# A nanobody at the helical face of a response regulator

The target is a response regulator from Pseudobdellovibrionaceae.

Target sequence: MNAAVENVTILPISRFNSPNLNTIKSAFKSYKKSKRILMIEDDPDMSSLISRSLKQKYSCTIDIAQDPFEAMNFMTEKFYDLIILDWQLPALNGAETLVQAEKGLRLEPALPIQWDRQRVPVVIFSSSKKNECTPRKTKHFNYVGFVSKAQPLGSILESFGSYMEDETTYRFGTA

Starting nanobody, with both chains numbered sequentially: DVQLVESGGGLVQPGGSLRLSCAASESISGFLFMAWYRQGPGEQRELVAVIFSDGTINYADSVKGRFTISRDNAKNMVYLLMSNLRPEDTAVYYCNRFGPKPWGQGTQVTVSS

Folding the sequences together gives this model.
């Protein structure tokens, strides 16, 4: 018996009117699997194609920011499960975008509470070479991968799959 | 919530100048950035200019050398001085700032012969 009482807050499952545990886990898992994504991409044809294709293949919602400043404003309104970041953007590159977003998040007093508790994973999506796209580590952002635009659409969508399939944390999954 | 009100638009001939103003209802000195956007007929809204709290300024390539963004923290004002205007600059111009807000009404700039 390992740590069952220490890090898991056992909610009173009995409040769910004796539905079996699998039914509760299934509903909770379905709710937790939908990813809220921020795509930061100035090319409207690219962002439209990729967002439609991702929504057809995966359970997600996607906000599209056409520039770094629109992206920063979305971040003050919402917490995201994933950021897809183009490295070449108007006015700021991807690294500069994350640096400025970090400064803004530290200044904003009314953020979604998750910003205090979690880093948002960031995947670079770019035509640039991977070794030229290395963001600095920050308090709020975690660089987790790179997806090249220089590949067929099917390969692009497959590459994003690993970031869509992350296990959701729910109270019953304390294995 | 901070309210932003754009003004100063109008009809102007090519080569002319206009100064747009953005009045904020509260102090602007604490915002990470203030920005001007524009939206032409049938077009998506696009970034024009940004001024950061540290004084750093960025411009869209299409307006570099012709437009100047500035701010007056004591008056809670942001300005866009537009010079050498072209028909392509015809748009509704919007002020924006760091943080959640809806877009305002904007101010119309029309550059016509």
């Amino acid at each position: 018996m390992n740590a069952a009482v220490e890090n898991v807050t056992i909610l009173p499952i009995s409040r769910f009117n004796s539905p079996n545990l699998n039914t509760i886990k299934s509903a909770f898992k379905s709710y937790k699997k939908s990813k809220r994504i921020l795509m930061i991409e100035d090319d409207p044809d690219m962002s439209s194609l990729i967002s439609r294709s991702l929504k057809q293949k995966y359970s997600c919602t996607i906000d599209i920011a056409q520039d770094p400043f629109e992206a920063m404003n979305f971040m003050t309104e919402k917490f995201y499960d994933l950021i897809i970041l183009d490295w070449q953007l108007p006015a700021l590159n991807g690294a500069e975008t994350l640096v400025q977003a970090e400064k803004g998040l530290r200044l904003e007093p009314a953020l979604p509470i998750q910003w205090d508790r979690q880093r948002v994973p960031v995947v670079i999506f770019s035509s640039s070479k991977k070794n030229e796209c290395t963001p600095r580590k920050t308090k709020h952002f975690n660089y987790v991968g790179f997806v090249s635009k220089a590949q067929p659409l099917g390969s692009i969508l497959e590459s994003f799959g690993s970031y869509m399939e992350d296990e959701t944390t729910y109270r019953f999954g304390t294995a | 919530d901070v309210q932003l009100v754009e003004s100063g638009g109008g009809l102007v001939q090519p080569g002319g100048s206009l100064r747009l103003s953005c009045a904020a209802s509260e102090s602007i000195s604490g915002f990470l950035f203030m920005a001007w956007y524009r939206q032409g007929p049938g077009e998506q809204r696009e970034l024009v200019a940004v001024i950061f709290s540290d004084g750093t300024i960025n411009y869209a390539d299409s307006v570099k050398g012709r437009f100047t963004i500035s701010r007056d923290n004591a008056k809670n004002m942001v300005y866009l001085l537009m010079s050498n205007l072209r028909p392509e600059d015809t748009a509704v111009y919007y002020c924006n700032r760091f943080g959640p807000k809806p877009w305002g009404q904007g101010t119309q700039v029309t550059v016509s012969s």

Every structure here is computed, and so is every verdict on binding: each is a prediction drawn from how the modeled interface scored, not a measurement.

## The tip of CDR3

Trial 1 made the mutation P100K in the starting nanobody, which served as the current lead. Pro100 sits in CDR3, where it packed against the target's Glu77, a helix residue. The change was predicted to weaken binding severely, and the lead stayed as it was. Lys100 could not be placed reliably in the model, so the contacts do not explain the loss. An opposite charge near Glu77 was evidently not enough.

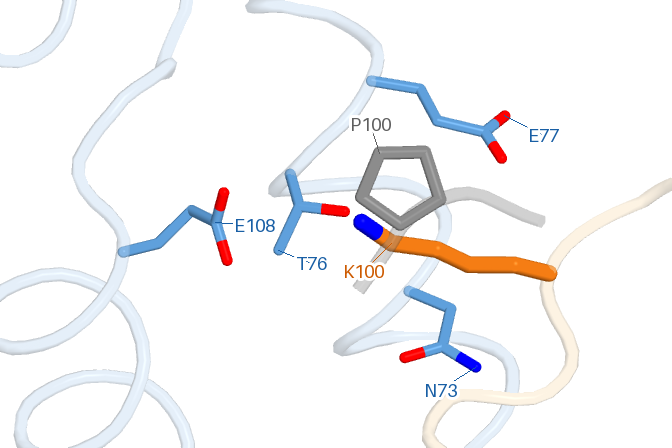
P100K in close-up, with the old side chain in gray, the new one in orange and the target's Asn73, Thr76, Glu77 and Glu108 in blue. The close-ups each come from a single predicted structure, whose polar contacts are dashed; the text follows the consensus of the predictions, so the two can differ.

Trial 2 turned to another CDR3 residue with F98R. Phe98 lay against the target's Met72, Thr76 and Gly104, bridging two helices. A large loss of binding was predicted, and the mutation was dropped. Arg98 packed on the target's Asn73 instead, and the backbone hydrogen bonds from the binder's Arg97 and Gly99 to that same Asn73 disappeared. The likely reason is that a charged side chain is a poor substitute for an apolar ring here.

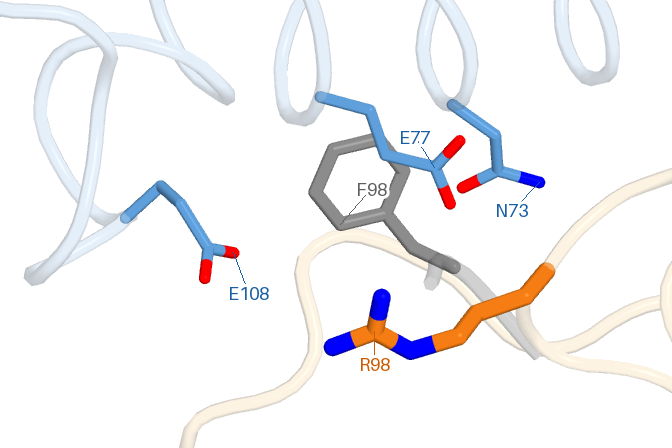
F98R in close-up, with the old binder laid onto the new pose and the target's Asn73, Glu77 and Glu108 drawn.

## CDR1 alongside CDR3

Trial 3 combined L32Y with F98R. Leu32, in CDR1, made only slight contact with the target's Met72, Gln100, Lys103 and Gly104, while Phe98 held the position described above. Together the two mutations were predicted to weaken binding plainly, so neither was kept. Tyr32 hydrogen-bonded to both the backbone and the side chain of Gln100 and packed on Lys103, Gly104 and Leu107. Arg98 again rested on Asn73. The pair alone cannot say which mutation did the harm.

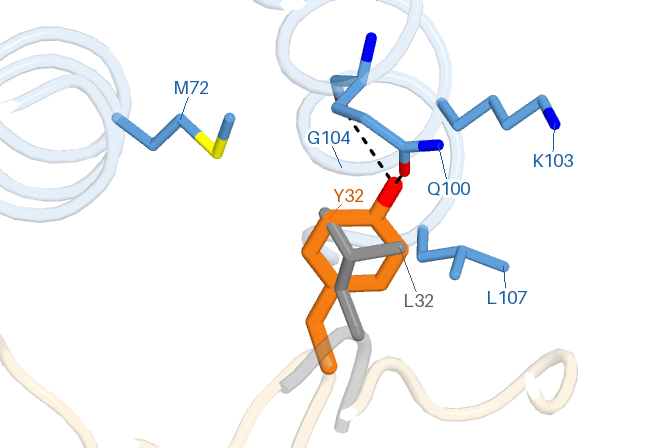
L32Y in close-up, with the target's Met72, Gln100, Lys103, Gly104 and Leu107.

Trial 4 made L32Y by itself, again replacing a leucine that had little hold on the target. It was predicted to strengthen binding, and Tyr32 was carried forward. The tyrosine formed the same two hydrogen bonds to Gln100 and packed on Lys103, Gly104 and Leu107. An aromatic ring with a polar hydroxyl probably suits this mixed surface better than leucine does. The result also points to F98R as the liability in the previous pair.

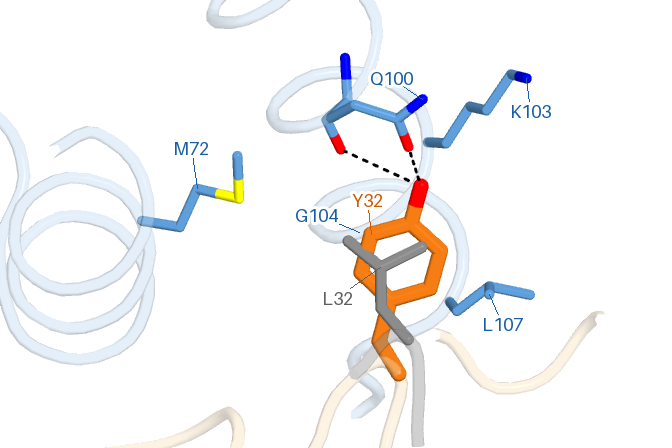
L32Y in close-up, with the target's Met72, Gln100, Lys103, Gly104 and Leu107.

## Around the target's Phe69 and Asn73

Trial 5 tested G99Y in CDR3. Gly99 touched the target through a backbone hydrogen bond to Asn73. The model predicted a severe loss, and glycine remained. Tyr99 kept that hydrogen bond and even added packing on Glu108, so the listed contacts do not account for the result. Its bulk may be what the site tolerates poorly.

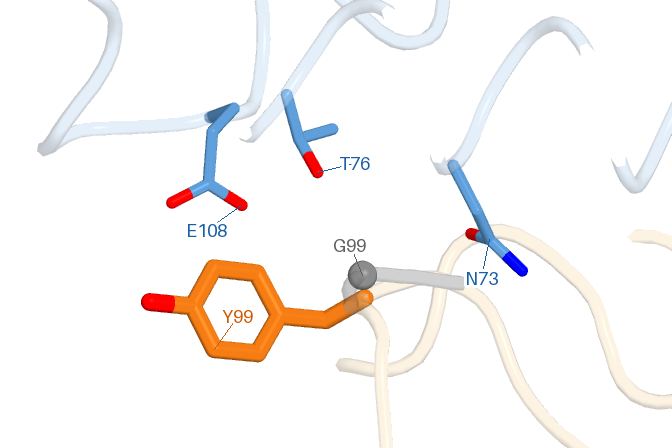
G99Y in close-up, with the target's Asn73, Thr76 and Glu108.

Trial 6 moved to CDR1 with F33L. Phe33 packed on the target's Phe69 and Met72, neighbors on one helix. Binding was predicted to weaken greatly, and Phe33 stayed. Leu33 still reached Phe69 but not Met72, and the binder's Gln44 and Arg97 lost hydrogen bonds to Gln66 and Asn73. Leucine is apolar but has no aromatic ring, which may be what was missed.

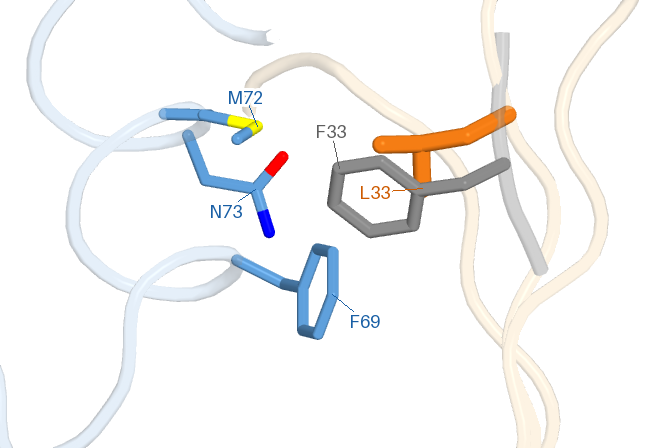
F33L in close-up, with the target's Phe69, Met72 and Asn73.

Trial 7 paired V50P with G99R. Val50, in CDR2, packed on the target's Phe69, and Gly99 gave its backbone hydrogen bond to Asn73. The predicted effect was a large loss, and both mutations were set aside. Neither new residue had a reliable placement, so the model offers no contact-level explanation and no way to divide the blame.

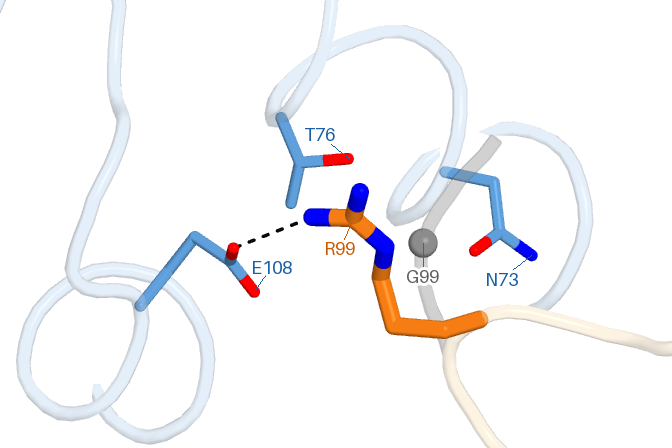
G99R in close-up, with the target's Asn73, Thr76 and Glu108.

Trial 8 returned to P100K, this time in the lead carrying Tyr32. Pro100 still packed on the target's Glu77. Once more the predicted loss was severe, and proline was retained. Lys100 again lacked a dependable position, leaving the cause open, but the new CDR1 tyrosine had not made lysine acceptable.

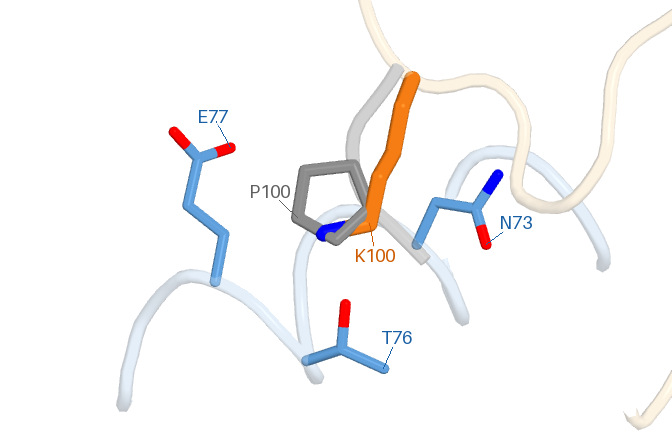
P100K in close-up, with the variant laid onto the earlier design's pose and the target's Asn73, Thr76 and Glu77 drawn.

Trial 9 tried F33I, replacing the CDR1 ring that lay on the target's Phe69 and Met72. This too was predicted to weaken binding severely, and the mutation was not kept. Ile33 could not be placed with confidence. As with leucine, an apolar side chain without a ring seems a poor replacement.

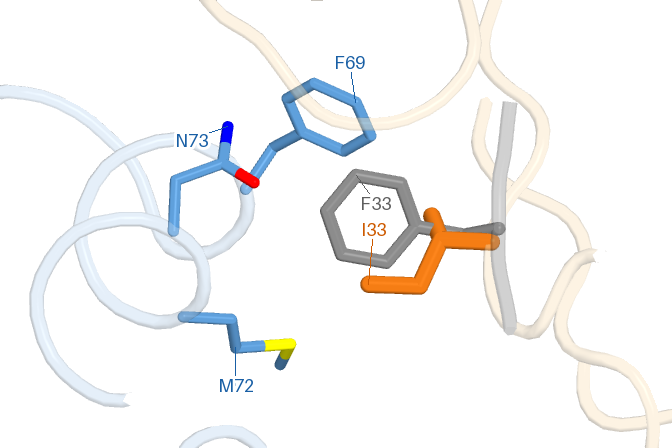
F33I in close-up, with the target's Phe69, Met72 and Asn73.

Trial 10 made F33W at the same position, where Phe33 still covered the target's Phe69 and Met72. Here a gain in binding was predicted, and Trp33 joined Tyr32 in the current lead. The indole packed on Phe69 and Asn73, although packing on Met72 was no longer listed. Its larger aromatic surface is a plausible source of the gain.

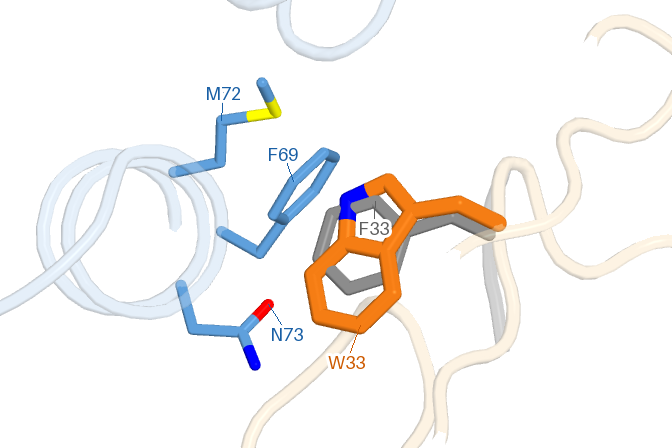
F33W in close-up, with the target's Phe69, Met72 and Asn73.

## Where the three loops meet

Trial 11 combined Y32S in CDR1 with F52I in CDR2. Tyr32 held the target's Gln100 by hydrogen bonds and packed on Lys103, Gly104 and Leu107; Phe52 packed on Phe69 and Gln100. The double mutant was predicted to bind far more weakly, and the lead did not change. Ser32 only grazed Gly104 and Leu107, whereas Ile52 kept both of phenylalanine's contacts. The small serine probably left much of the tyrosine's surface unfilled, though the share owed to each mutation is unknown.

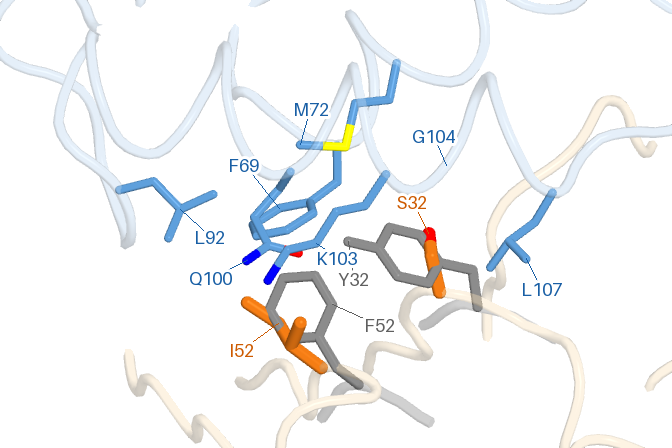
Y32S and F52I in close-up, with the target's Phe69, Met72, Leu92, Gln100, Lys103, Gly104 and Leu107.

Trial 12 changed two CDR3 residues, N96P and F98A. Asn96 lightly touched the target's Asn73, while Phe98 packed on Thr76, Gly104 and Glu108. A severe predicted loss followed, and both were rejected. Pro96 had no steady contact, and Ala98 did little more than brush Asn73. A new salt bridge between the binder's Asp54 and the target's Lys103 did not rescue the design. Alanine's small size fits the lost packing, but the effect of N96P cannot be separated from it.

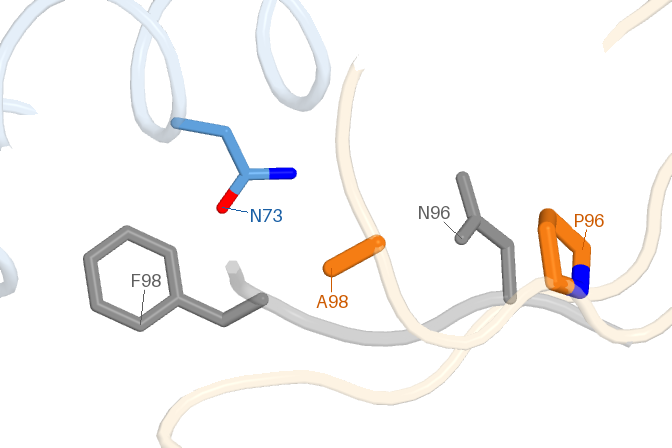
F98A and N96P in close-up, with the old binder laid onto the new pose and the target's Asn73 drawn.

Trial 13 made V50W in CDR2, where Val50 packed on the target's Phe69. Binding was again predicted to fall sharply, and valine was kept. Trp50 maintained the Phe69 contact and added Ala91, so contacts alone do not explain the penalty. The much larger side chain may simply be too big for this position.

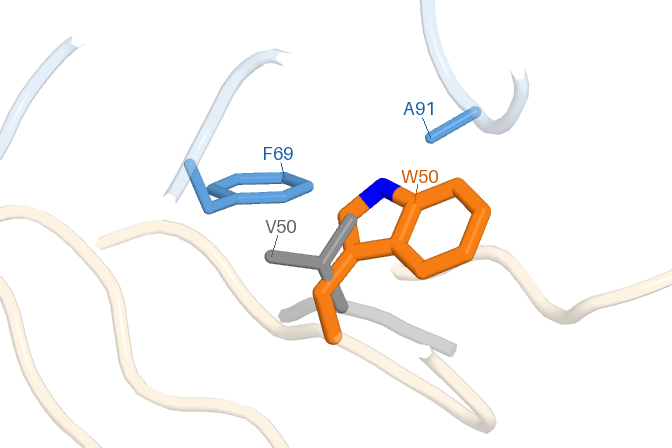
V50W in close-up, with the target's Phe69 and Ala91.

Trial 14 joined Y32D to F52W. Tyr32 still made its hydrogen bonds to the target's Gln100 and its packing along the helix, and Phe52 still lay on Phe69 and Gln100. The pair was predicted to weaken binding severely, and neither mutation advanced. Asp32 kept only Leu107, while Trp52 retained both earlier contacts and added Leu92. Losing the aromatic ring at position 32 is a likely contributor, but the trial does not isolate it.

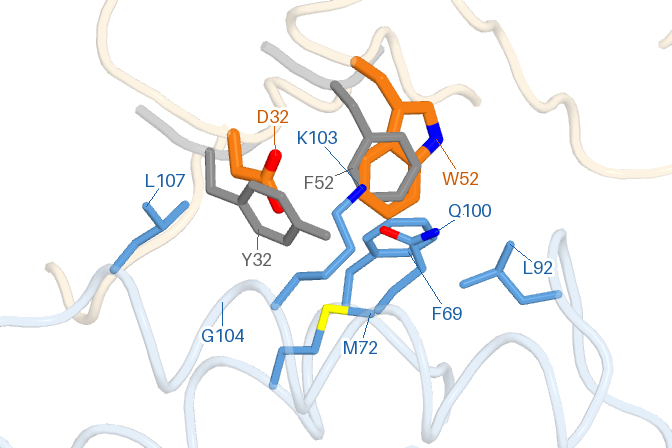
Y32D and F52W in close-up, with the target's Phe69, Met72, Leu92, Gln100, Lys103, Gly104 and Leu107.

## CDR1 and CDR3 between the helices

Trial 15 made W33Y in CDR1, where Trp33 packed on the target's Phe69 and Asn73. The prediction was a large loss, so tryptophan stayed. Tyr33 packed on Phe69 and hydrogen-bonded to its backbone and to Asn73. Those added polar contacts apparently did not repay the loss of the broader indole surface.

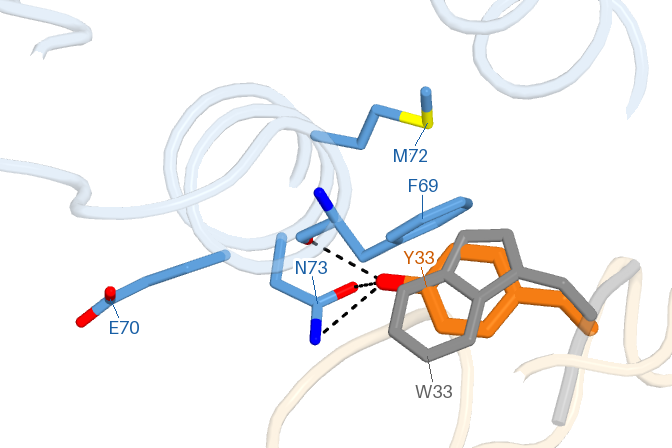
W33Y in close-up, with the target's Phe69, Glu70, Met72 and Asn73.

Trial 16 revisited F98R in the lead with Tyr32 and Trp33. Phe98 packed on the target's Thr76, Gly104 and Glu108. Binding was predicted to weaken, plainly but less drastically than when this mutation was made in the starting nanobody, and Phe98 was retained. Arg98 now formed a salt bridge with Glu108 and a hydrogen bond to the backbone of Gly104. Even so, charge pairing seems not to have made up for the lost apolar packing.

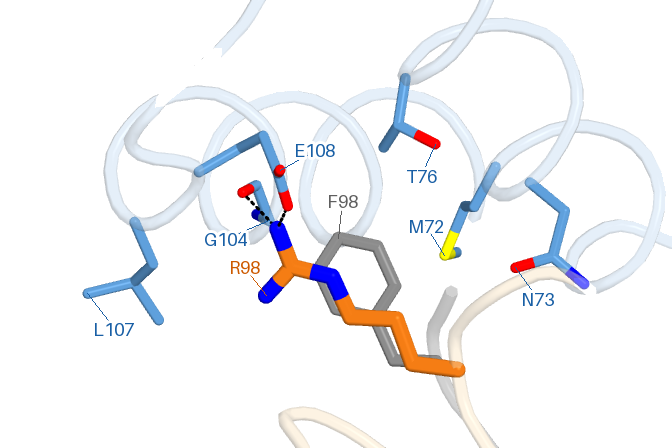
F98R in close-up, with the target's Met72, Asn73, Thr76, Gly104, Leu107 and Glu108.

Trial 17 paired G99V with K101N, both in CDR3. Gly99 supplied the backbone hydrogen bond to the target's Asn73; Lys101 had no steady contact. Together they were predicted to strengthen binding, and both entered the current lead. Val99 preserved the hydrogen bond, Asn101 remained without a steady contact, and the binder's Pro100 gained packing on Asn73. Valine's modest size may be compatible with this site, but the gain cannot be assigned to either mutation.

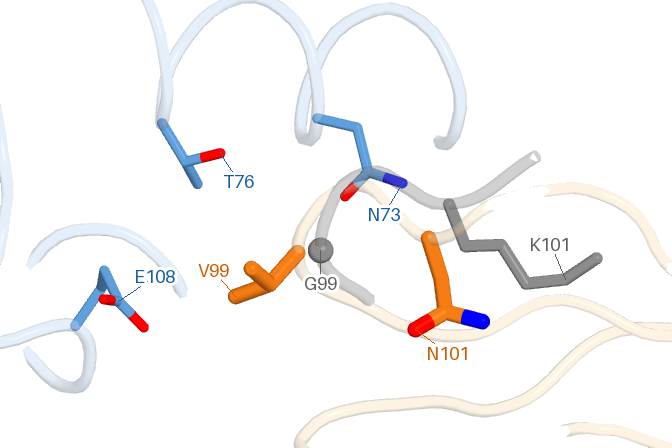
G99V and K101N in close-up, with the target's Asn73, Thr76 and Glu108.

Trial 18 combined F52T in CDR2 with F98H in CDR3. Phe52 packed on the target's Phe69 and Gln100, and Phe98 on Met72, Thr76, Gly104 and Glu108. A severe loss was predicted, and the lead was left unchanged. Thr52 and His98 each kept only faint contact, and Tyr32 lost its hydrogen bond to the backbone of Gln100. Reduced apolar surface is a reasonable explanation, with the two contributions unresolved.

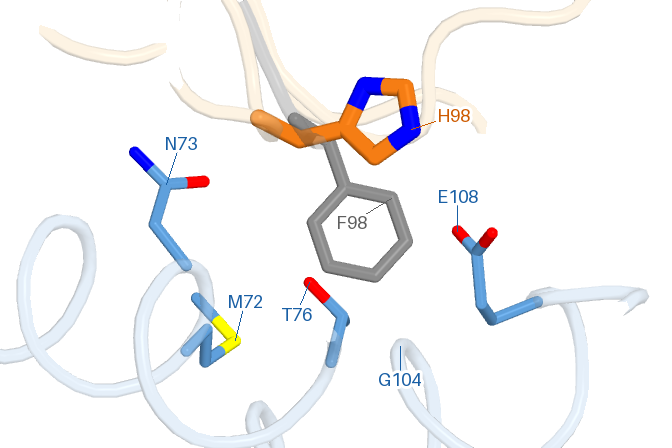
F98H in close-up, with the target's Met72, Asn73, Thr76, Gly104 and Glu108.

## The assembled interface

The best design was the one from trial 17, carrying L32Y, F33W, G99V and K101N. It was predicted to bind far more strongly than the starting nanobody.

Final nanobody sequence: DVQLVESGGGLVQPGGSLRLSCAASESISGFYWMAWYRQGPGEQRELVAVIFSDGTINYADSVKGRFTISRDNAKNMVYLLMSNLRPEDTAVYYCNRFVPNPWGQGTQVTVSS

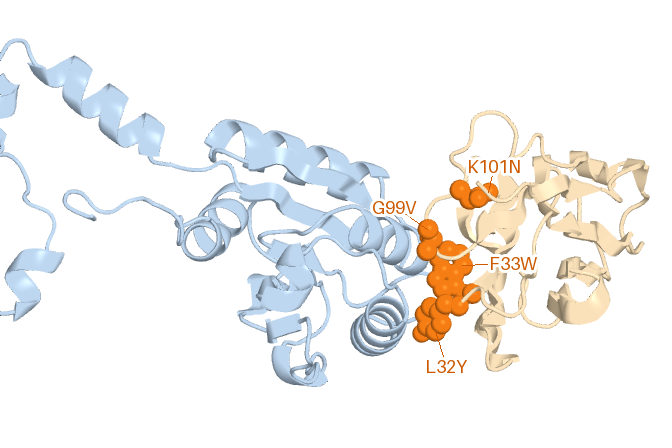
The whole final complex, with the target in pale blue, the binder in pale orange and the side chains that differ from the start as orange spheres.

## What this target wants from a binder

The predictions favor aromatic side chains reaching two neighboring helices. At binder position 32, tyrosine suits the target's Gln100 to Leu107 stretch, where it combines hydrogen bonding with packing. Serine and aspartate fared badly there, though only alongside changes at position 52. Position 33 favors tryptophan over phenylalanine against the target's Phe69 and Asn73; leucine, isoleucine and tyrosine are best avoided.

Position 98 favors phenylalanine, whose apolar ring packs near Met72, Thr76 and Gly104. Arginine was unfavorable in every setting, even with a salt bridge to Glu108. Alanine and histidine also look poor, but each was tested with a second mutation. Position 52 keeps phenylalanine for now, since none of its replacements was tried alone.

Position 50 favors valine over tryptophan; proline remains uncertain because it came with another change. Position 99 should preserve the backbone hydrogen bond to Asn73. Tyrosine is disfavored there, while valine is acceptable at least beside Asn101. Position 100 favors proline, and lysine is a change to avoid despite the nearby Glu77. The wider lesson is that a new contact, even a charged or hydrogen-bonded one, did not reliably bring a predicted gain when it cost well-placed apolar surface.